The target was a DNA methylase from Methylophilaceae, or possibly one domain of it.

Target sequence: MMRKKISAKDLNIKVDSGKEQALFKWFLASYLFGHRISQQIAVRTWQVFMDNGLTSAQKIAGQSWQHLVDLLGEGHYKRYDESTARNLLEMATFLQIRYQGKISHLIQTADNKNALSAKLQEIKGVGPKVSEIFLREIRL

The binder was a nanobody (VHH) of 114 residues, which started as: QVQLVESGGGLVQAEGSLRLSCLVSGDTISDNVLGWYRQAPGKQREFVARIDFADRTEYADSVRGRFTISKDNSKKTLYLQMGSLQPEDTAVYYCRLKSYYTYWGQGTQVTVSS

A model of the two together, with the target as the first chain:
């Protein structure tokens, strides 16, 4: 776990473009990495989500809980699949209601990384670890 | 590249009015947070007003009721209508755009004489 950290570049995510899809892809990766699941399982699961076009809050919010459980299972993300599927739906709905479905809008409301970390942690399933991982790639 | 150019500053009598403009090039403004800040000589830059992607506005207490922020997305222009101006409003006024990155204009001088 601690010997090599997977970066946005390792996942071919161009965070510095500032484009919403890139920011959301990295946010979702950070979301999956920030739990007690091996890095390899988290990357595999993230790739399953990418392969199924789940690259925005709107796309995730449009999924059934069962379909999200099935996709997590394809990634071998099984120990917490049911709660993670519920948390993903709640996260997506939160972004839709508060930020027009855009993580970039949440970023724009924060003047510094401390403020951004606090706003991120208002999202269901985002604790200090997910926030810390996400912020490694964000330049304010 | 994103550039912001302020205009509309000048010298005005107390109780007068001015309208500041900020033309944005290199990005749209509809999906971003924009604002006005000001800096008087010897003081720190301070927040004046902002408008977000949902047209929600916020004002510093010192200007609420006297200043109005607005924007025109099609013209990529941010405005600040300043009324009931006082000598204390004398400052360089800066336009700010917050997208993923933060961008500042070069500023426009507003001077309010007593």
């Amino acid at each position: 776990m601690m010997r090599k950290k997977i970066s946005a570049k390792d996942l071919n995510i161009k965070v510095d473009s500032g484009k919403e899809q890139a920011l959301f892809k990295w946010f979702l990766a950070s979301y999956l990495f920030g739990h007690r699941i091996s890095q390899q399982i988290a990357v595999r699961t993230w790739q399953v989500f990418m392969d199924n076009g789940l690259t925005s809050a709107q796309k995730i919010a449009g999924q059934s809980w069962q379909h999200l459980v099935d996709l997590l299972g394809e990634g071998h993300y099984k120990r917490y699949d049911e709660s993670t599927a519920r948390n993903l739906l709640e996260m997506a709905t939160f972004l839709q209601i508060r930020y027009q479905g855009k993580i970039s809008h949440l970023i724009q409301t924060a003047d510094n990384k401390n403020a951004l970390s606090a706003k991120l942690q208002e999202i269901k399933g985002v604790g200090p670890k997910v926030s810390e991982i996400f912020l490694r790639e964000i330049r304010l | 590249q994103v550039q912001l150019v302020e205009s509309g500053g000048g010298l005005v009598q107390a109780e007068g009015s001015l309208r500041l403009s900020c033309l944005v090039s290199g990005d749209t403004i509809s999906d971003n947070v924009l604002g006005w800040y000001r800096q008087a000589p010897g003081k720190q830059r301070e927040f004046v007003a902002r408008i977000d992607f949902a047209d929600r506005t916020e004002y510093a207490d010192s200007v609420r009721g006297r200043f109005t922020i607005s924007k025109d997305n099609s013209k990529k222009t941010l405005y600040l209508q300043m009324g009931s101006l006082q000598p204390e409003d004398t400052a360089v006024y800066y336009c700010r755009l917050k997208s993923y990155y933060t961008y500042w204009g070069q500023g426009t001088q507003v001077t309010v004489s007593s």

The site spanned helices and loops. One part ran from target Arg98 to Asp111 and was largely polar, with Gln108 as its busiest residue. The other brought target Val15, Asp16, Gly18 and Leu23 together with Glu137 to Leu140. Residues are numbered sequentially along each chain, not by an antibody scheme. All structures and outcomes here were computed predictions, and no affinity was measured.

In the starting binder, CDR1 Asp31 formed a salt bridge with target Lys102, and Asp31, Asn32 and Val33 all met target Gln108. CDR2 Phe53 lay against target His105 and Thr109. In CDR3, Arg96 paired with target Asp111, while Tyr100 and Tyr101 reached the other part of the site. Each candidate was built on, and compared with, the best design so far, called the template.

Arg56Ser + Lys98Arg was predicted to improve binding. In CDR3, Lys98 had only rested against target Gln108, whereas arginine also hydrogen-bonded to the backbone of target Ile107 and Ala110. Its guanidinium group offers several donors, which probably suited these backbone carbonyls. In CDR2, Ser56 gave up a marginal contact with target Arg98, and elsewhere binder Tyr100 lost a hydrogen bond to target Glu137. Neither mutation was tested alone, and both entered the template.

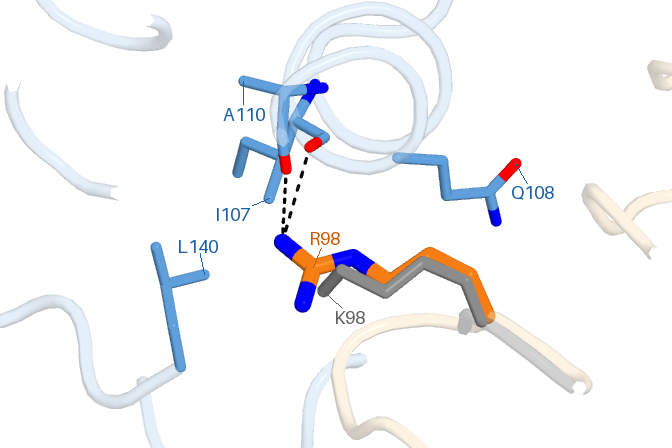
Lys98Arg, with the old side chain in gray, the new one in orange, and target Ile107, Gln108 and Ala110 in blue. Dashes in these pictures mark polar contacts in a single prediction; the text follows the consensus of the predictions, so the two can differ.

With Asp31Ile + Phe53Tyr, predicted binding was greatly reduced. The binder could not be placed reliably, so its new contacts were unknown. Isoleucine could replace neither the salt bridge to target Lys102 nor a side-chain hydrogen bond to His105. That was a plausible cause, although the added hydroxyl at binder position 53 may also have mattered.

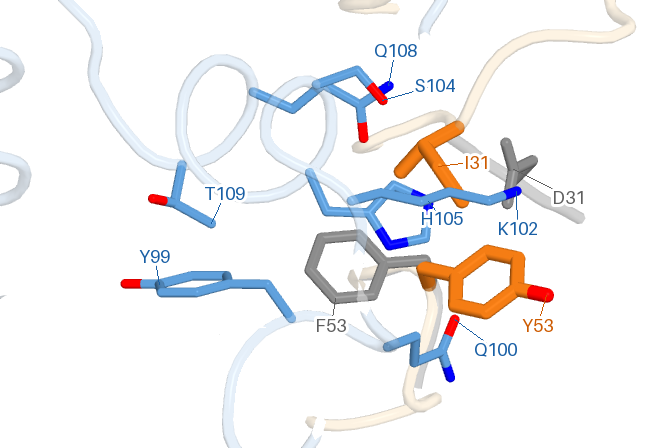
Asp31Ile + Phe53Tyr laid onto the template's pose, near target Tyr99, Lys102, His105 and Thr109.

Phe53Trp came out ahead in the prediction. Phenylalanine had contacted target Tyr99, His105 and Thr109. Tryptophan kept the first two, exchanged Thr109 for Gln100 and added a hydrogen bond to target Gln108. The indole has a broader face and an NH donor, which apparently suited a patch mixing rings and amides. Trp53 was carried forward.

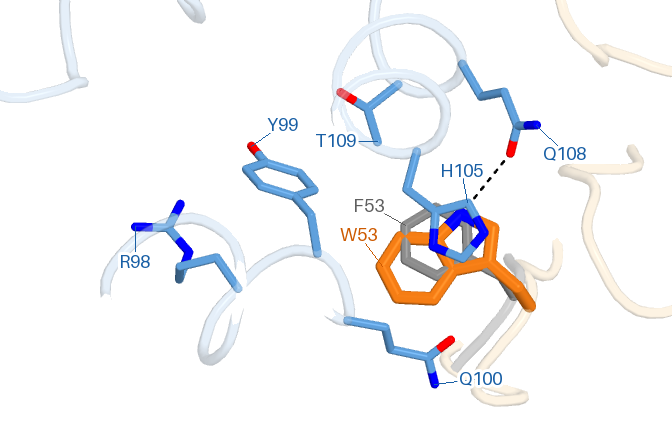
Phe53Trp among target Tyr99, Gln100, His105 and Gln108.

The modelled interface deteriorated sharply with Asn32His + Arg98Gly. His32 lost the hydrogen bond that asparagine had made to target Gln108, and glycine had no side chain to reach target Ile107 and Ala110. Binder Asp31 and Tyr100 also lost hydrogen bonds. New contacts, including one from framework Tyr37 to target Asp111, evidently did not compensate.

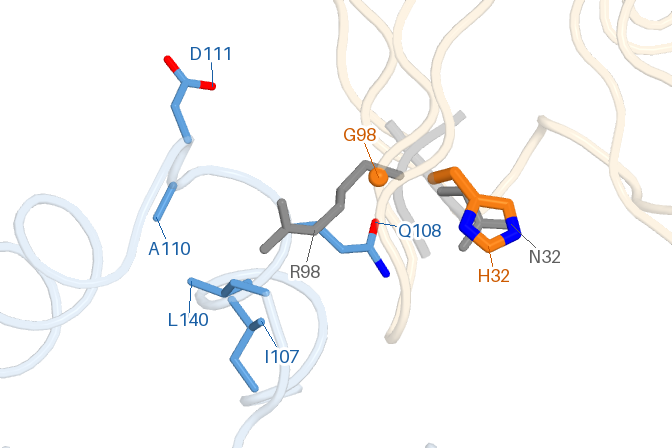
Asn32His + Arg98Gly beside target Ile107, Gln108, Ala110 and Asp111.

Asp31Gln + Asn32Trp was expected to hurt binding severely. No dependable model of the complex emerged. Glutamine can form hydrogen bonds but lacks the charge that paired with target Lys102, while tryptophan put a bulky ring where a small amide had bonded to target Gln108. Either change could have been responsible.

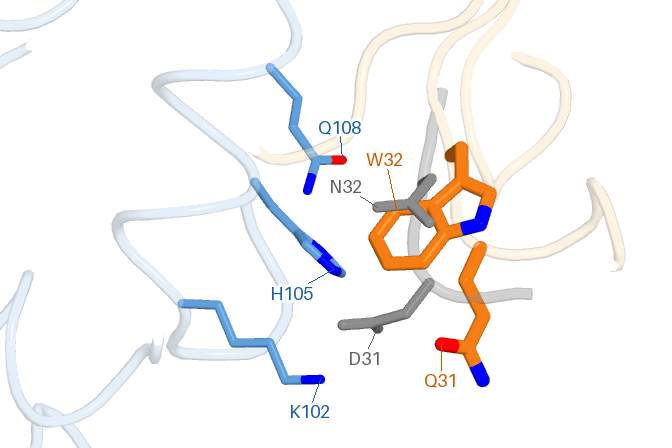
Asp31Gln + Asn32Trp with target Lys102, His105 and Gln108.

Trp53Thr fell far behind in the prediction, and the binder's position became uncertain. A short, branched threonine presumably could not cover target Tyr99, Gln100 and His105 as the indole had. As a single mutation, it showed directly how much the modelled interface depended on this CDR2 side chain.

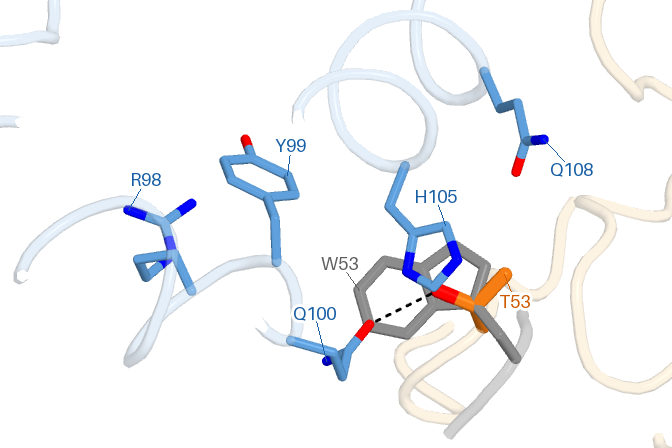
Trp53Thr near target Tyr99, Gln100, His105 and Gln108.

Val33Asp + Trp53Ala was predicted to impair binding heavily, again without a trustworthy bound structure. Alanine removed the same ring, which by analogy with threonine may have been enough. Aspartate also placed a charge where valine had lain against target Gln108, but its share could not be separated.

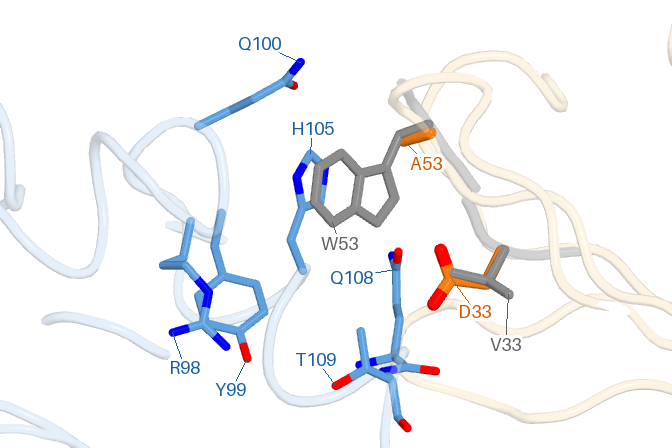
Val33Asp + Trp53Ala superimposed on the template's pose, with target Tyr99, His105, Gln108 and Thr109.

For Ser99Trp + Tyr100Phe, predicted binding dropped steeply, and the docking was unresolved. Binder Tyr100 had nestled against target Gly18, Leu23 and Ile138 while hydrogen-bonding to the backbone of Arg139. Phenylalanine kept the ring but lacked the hydroxyl. Ser99 had only grazed target Gln108, though a tryptophan there might have crowded CDR3.

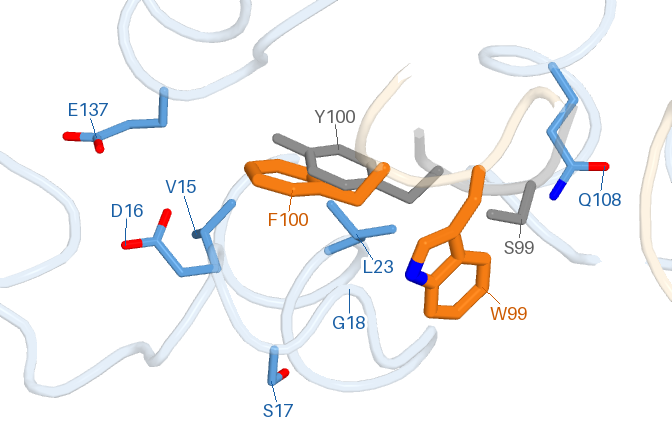
Ser99Trp + Tyr100Phe with target Gly18, Leu23, Gln108 and Glu137.

Tyr100Phe + Tyr101Ile came out far behind in the prediction. Phe100 still found contacts, now with target Val15, Asp16, Gly18 and Leu23, but no longer held Ile138 or bonded to Arg139. Ile101 merely brushed target Arg139, and tyrosine's bond to the target Asp16 backbone was gone. This suggested that nonpolar contact alone could not replace the pair's polar anchoring.

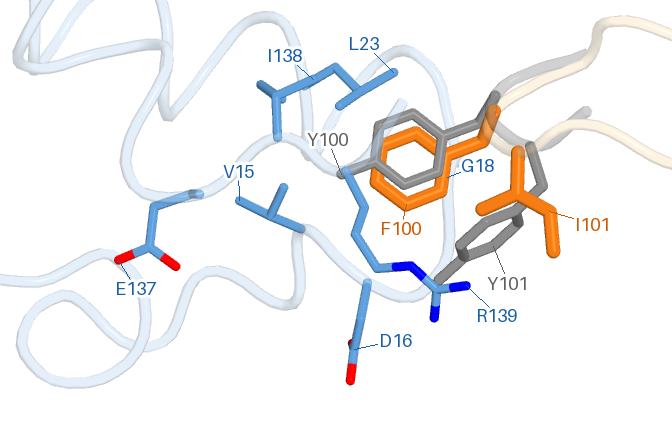
Tyr100Phe + Tyr101Ile among target Val15, Asp16, Leu23 and Arg139.

Val33Tyr left predicted binding essentially unchanged. The larger CDR1 side chain kept its contact with target Gln108 and extended to Thr109. There seemed to be room for a ring here, but the added contact brought no clear benefit, and the template kept valine.

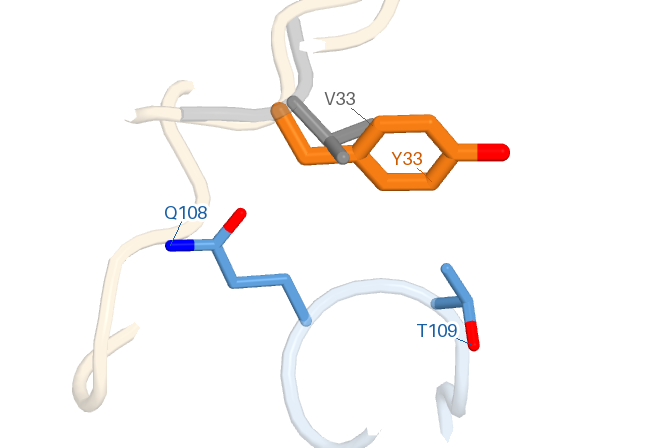
Val33Tyr against target Gln108 and Thr109.

Asp31Gly + Tyr100Trp greatly reduced predicted binding and gave no credible binding geometry. Glycine removed the carboxylate facing target Lys102 and may have loosened CDR1. Tryptophan, although aromatic, is wider than tyrosine and carries its donor elsewhere, so it may have missed the target Arg139 backbone. Contacts on both parts of the site were at stake together.

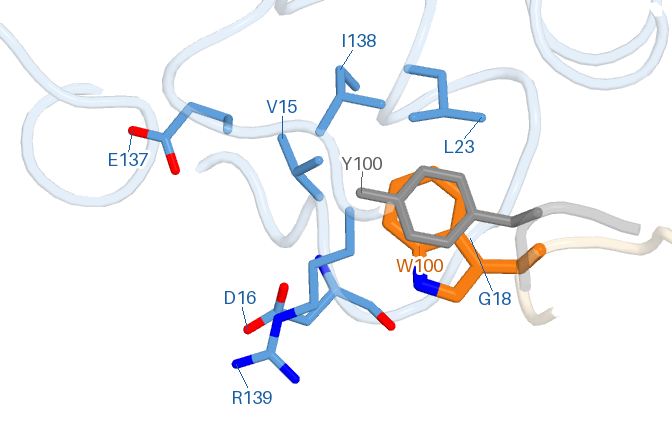
The Tyr100Trp mutation near target Gly18, Leu23, Ile138 and Arg139.

Under Arg98Val, the modelled interface deteriorated badly. Valine still touched target Gln108, but the hydrogen bonds to the Ile107 and Ala110 backbone disappeared. This mutation isolated binder position 98, and it implied that arginine's value lay in its reach and donors more than in simple contact with target Gln108.

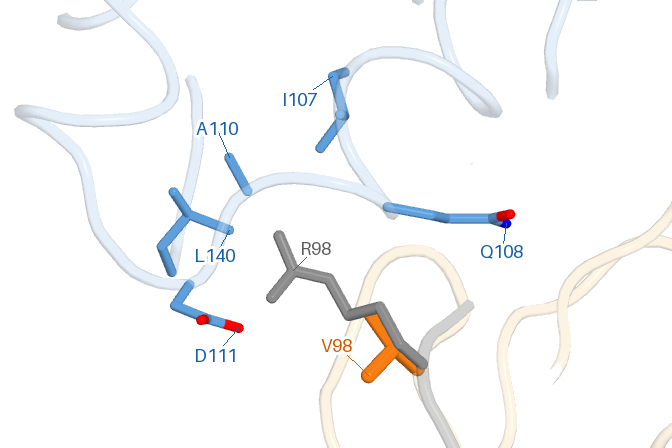
Arg98Val beside target Ile107, Gln108 and Ala110.

Asn32Pro + Tyr100Leu was predicted to impair binding strongly. Proline lost the hydrogen bond to target Gln108, and leucine contacted target Asp16, Gly18 and Ile138 without bonding to Arg139. Their binder neighbours suffered too: Asp31 lost its bonds to target His105 and Gln108, and Tyr101 its bond to target Asp16. Both loops had probably shifted.

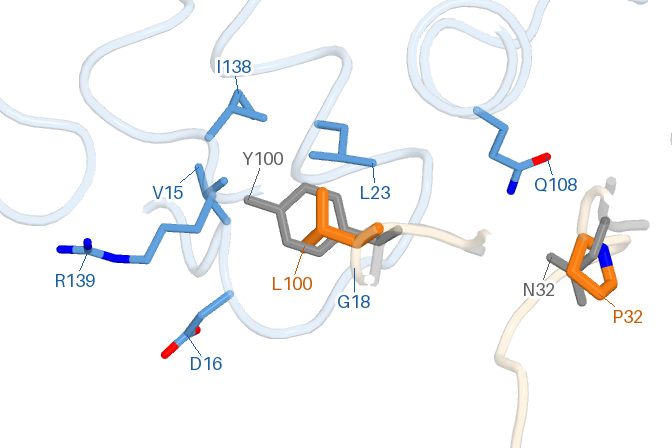
Asn32Pro + Tyr100Leu with target Asp16, Gly18, Gln108 and Ile138.

Arg96Lys + Ser99Gln came out behind in the prediction. Lysine preserved the salt bridge with target Asp111, and Gln99, like serine, hardly met target Gln108. Elsewhere, binder Asn32 lost its hydrogen bond, while Val33 and Tyr100 gained bonds to target Gln108 and Glu137, respectively. These mixed changes did not clearly explain the decline.

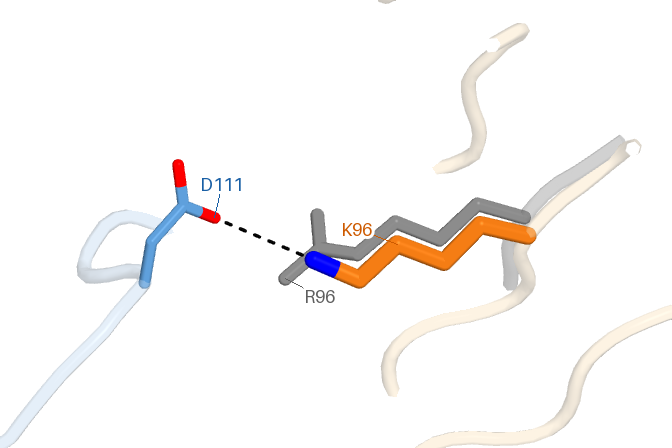
The Arg96Lys mutation facing target Asp111.

A large loss of predicted binding followed Arg98Glu + Tyr101Phe, and the complex could not be modelled with confidence. Glutamate's carboxylate cannot donate hydrogen bonds and would likely be repelled by the carbonyls of target Ile107 and Ala110. Phenylalanine had no hydroxyl to offer the target Asp16 backbone, so both mutations may have contributed.

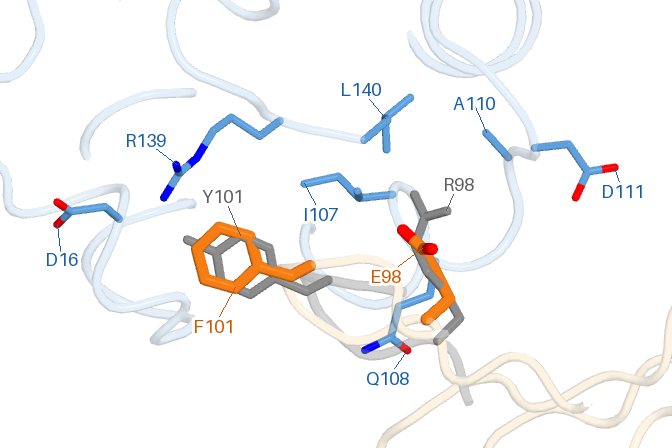
Arg98Glu + Tyr101Phe with target Asp16, Ile107, Ala110 and Arg139.

With Asn32Tyr + Val33Ile, predicted binding was greatly improved. Ile33 lay against target Gln108 and Thr109, and its backbone hydrogen-bonded to Gln108. Tyr32 gave up asparagine's bond to that glutamine, and binder Asp31 no longer pressed against target His105. CDR1 may have settled into a better overall fit. However, the Thr109 contact and the backbone bond had each appeared earlier without a gain, so the contacts explained this only partly, and neither mutation could take sole credit. Both joined the template.

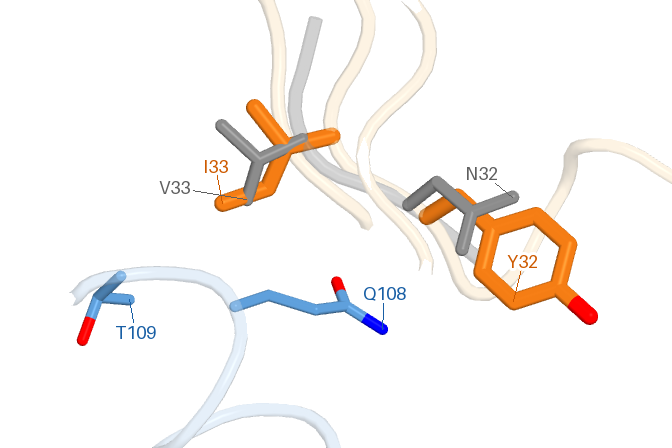
Asn32Tyr + Val33Ile against target Gln108 and Thr109.

Ser99Lys was expected to hurt binding and was not kept. Lysine, like serine, made only glancing contact with target Gln108, and binder Asp31 regained its packing against target His105. The contacts offered no explanation for the loss.

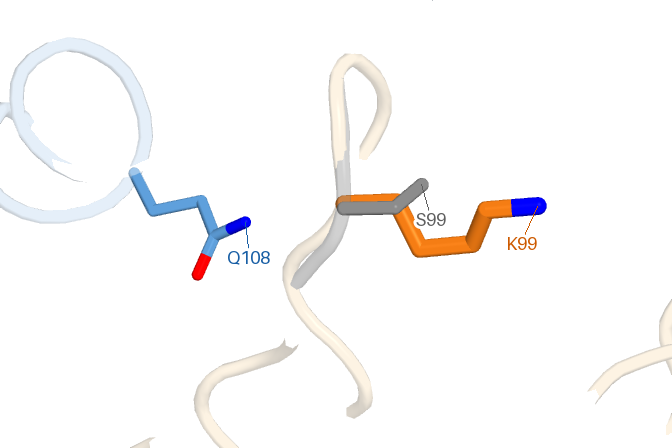
Ser99Lys near target Gln108.

The best design overall carried Asn32Tyr + Val33Ile + Phe53Trp + Arg56Ser + Lys98Arg. It came out far ahead of the starting nanobody in the prediction, with a confidently modelled interface.

Final sequence: QVQLVESGGGLVQAEGSLRLSCLVSGDTISDYILGWYRQAPGKQREFVARIDWADSTEYADSVRGRFTISKDNSKKTLYLQMGSLQPEDTAVYYCRLRSYYTYWGQGTQVTVSS

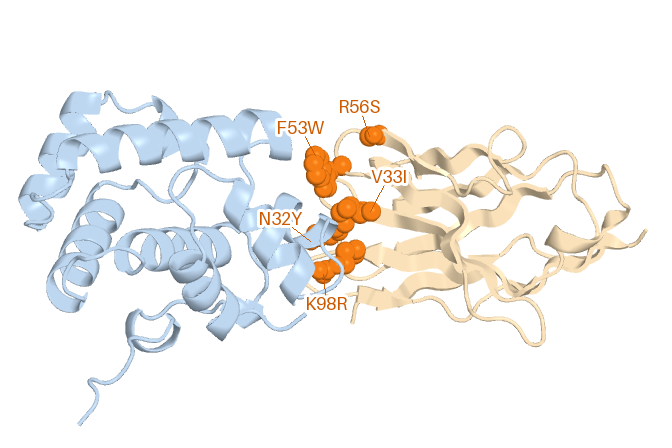
The whole final complex, with the target in pale blue, the binder in pale orange and the side chains that differ from the start as orange spheres.

The predictions favored a binder that surrounded target Gln108 and hydrogen-bonded to exposed target backbone. The clearest preferences, supported by single mutations, were a large aromatic at binder position 53, ideally tryptophan, over target Tyr99, Gln100 and His105, and arginine at position 98 to reach target Ile107 and Ala110. In CDR1, hydrophobic Ile33 was favored in combination with Tyr32.

Evidence from paired mutations also supported keeping binder Asp31 as the negative partner of target Lys102, and Tyr100 and Tyr101 as hydroxyl-bearing rings for the backbone of target Arg139 and Asp16. Binder Arg96 supplied the positive partner for target Asp111, and no candidate with a larger residue in place of Ser99 matched its template.

The changes to avoid, according to the predictions, were small residues at binder position 53, short or acidic ones at 98, loss of the charge at 31, and replacement of the tyrosines at 100 and 101. Candidates that kept nonpolar contact but gave up hydrogen bonds to the target backbone at these CDR3 anchors generally fared poorly in the models.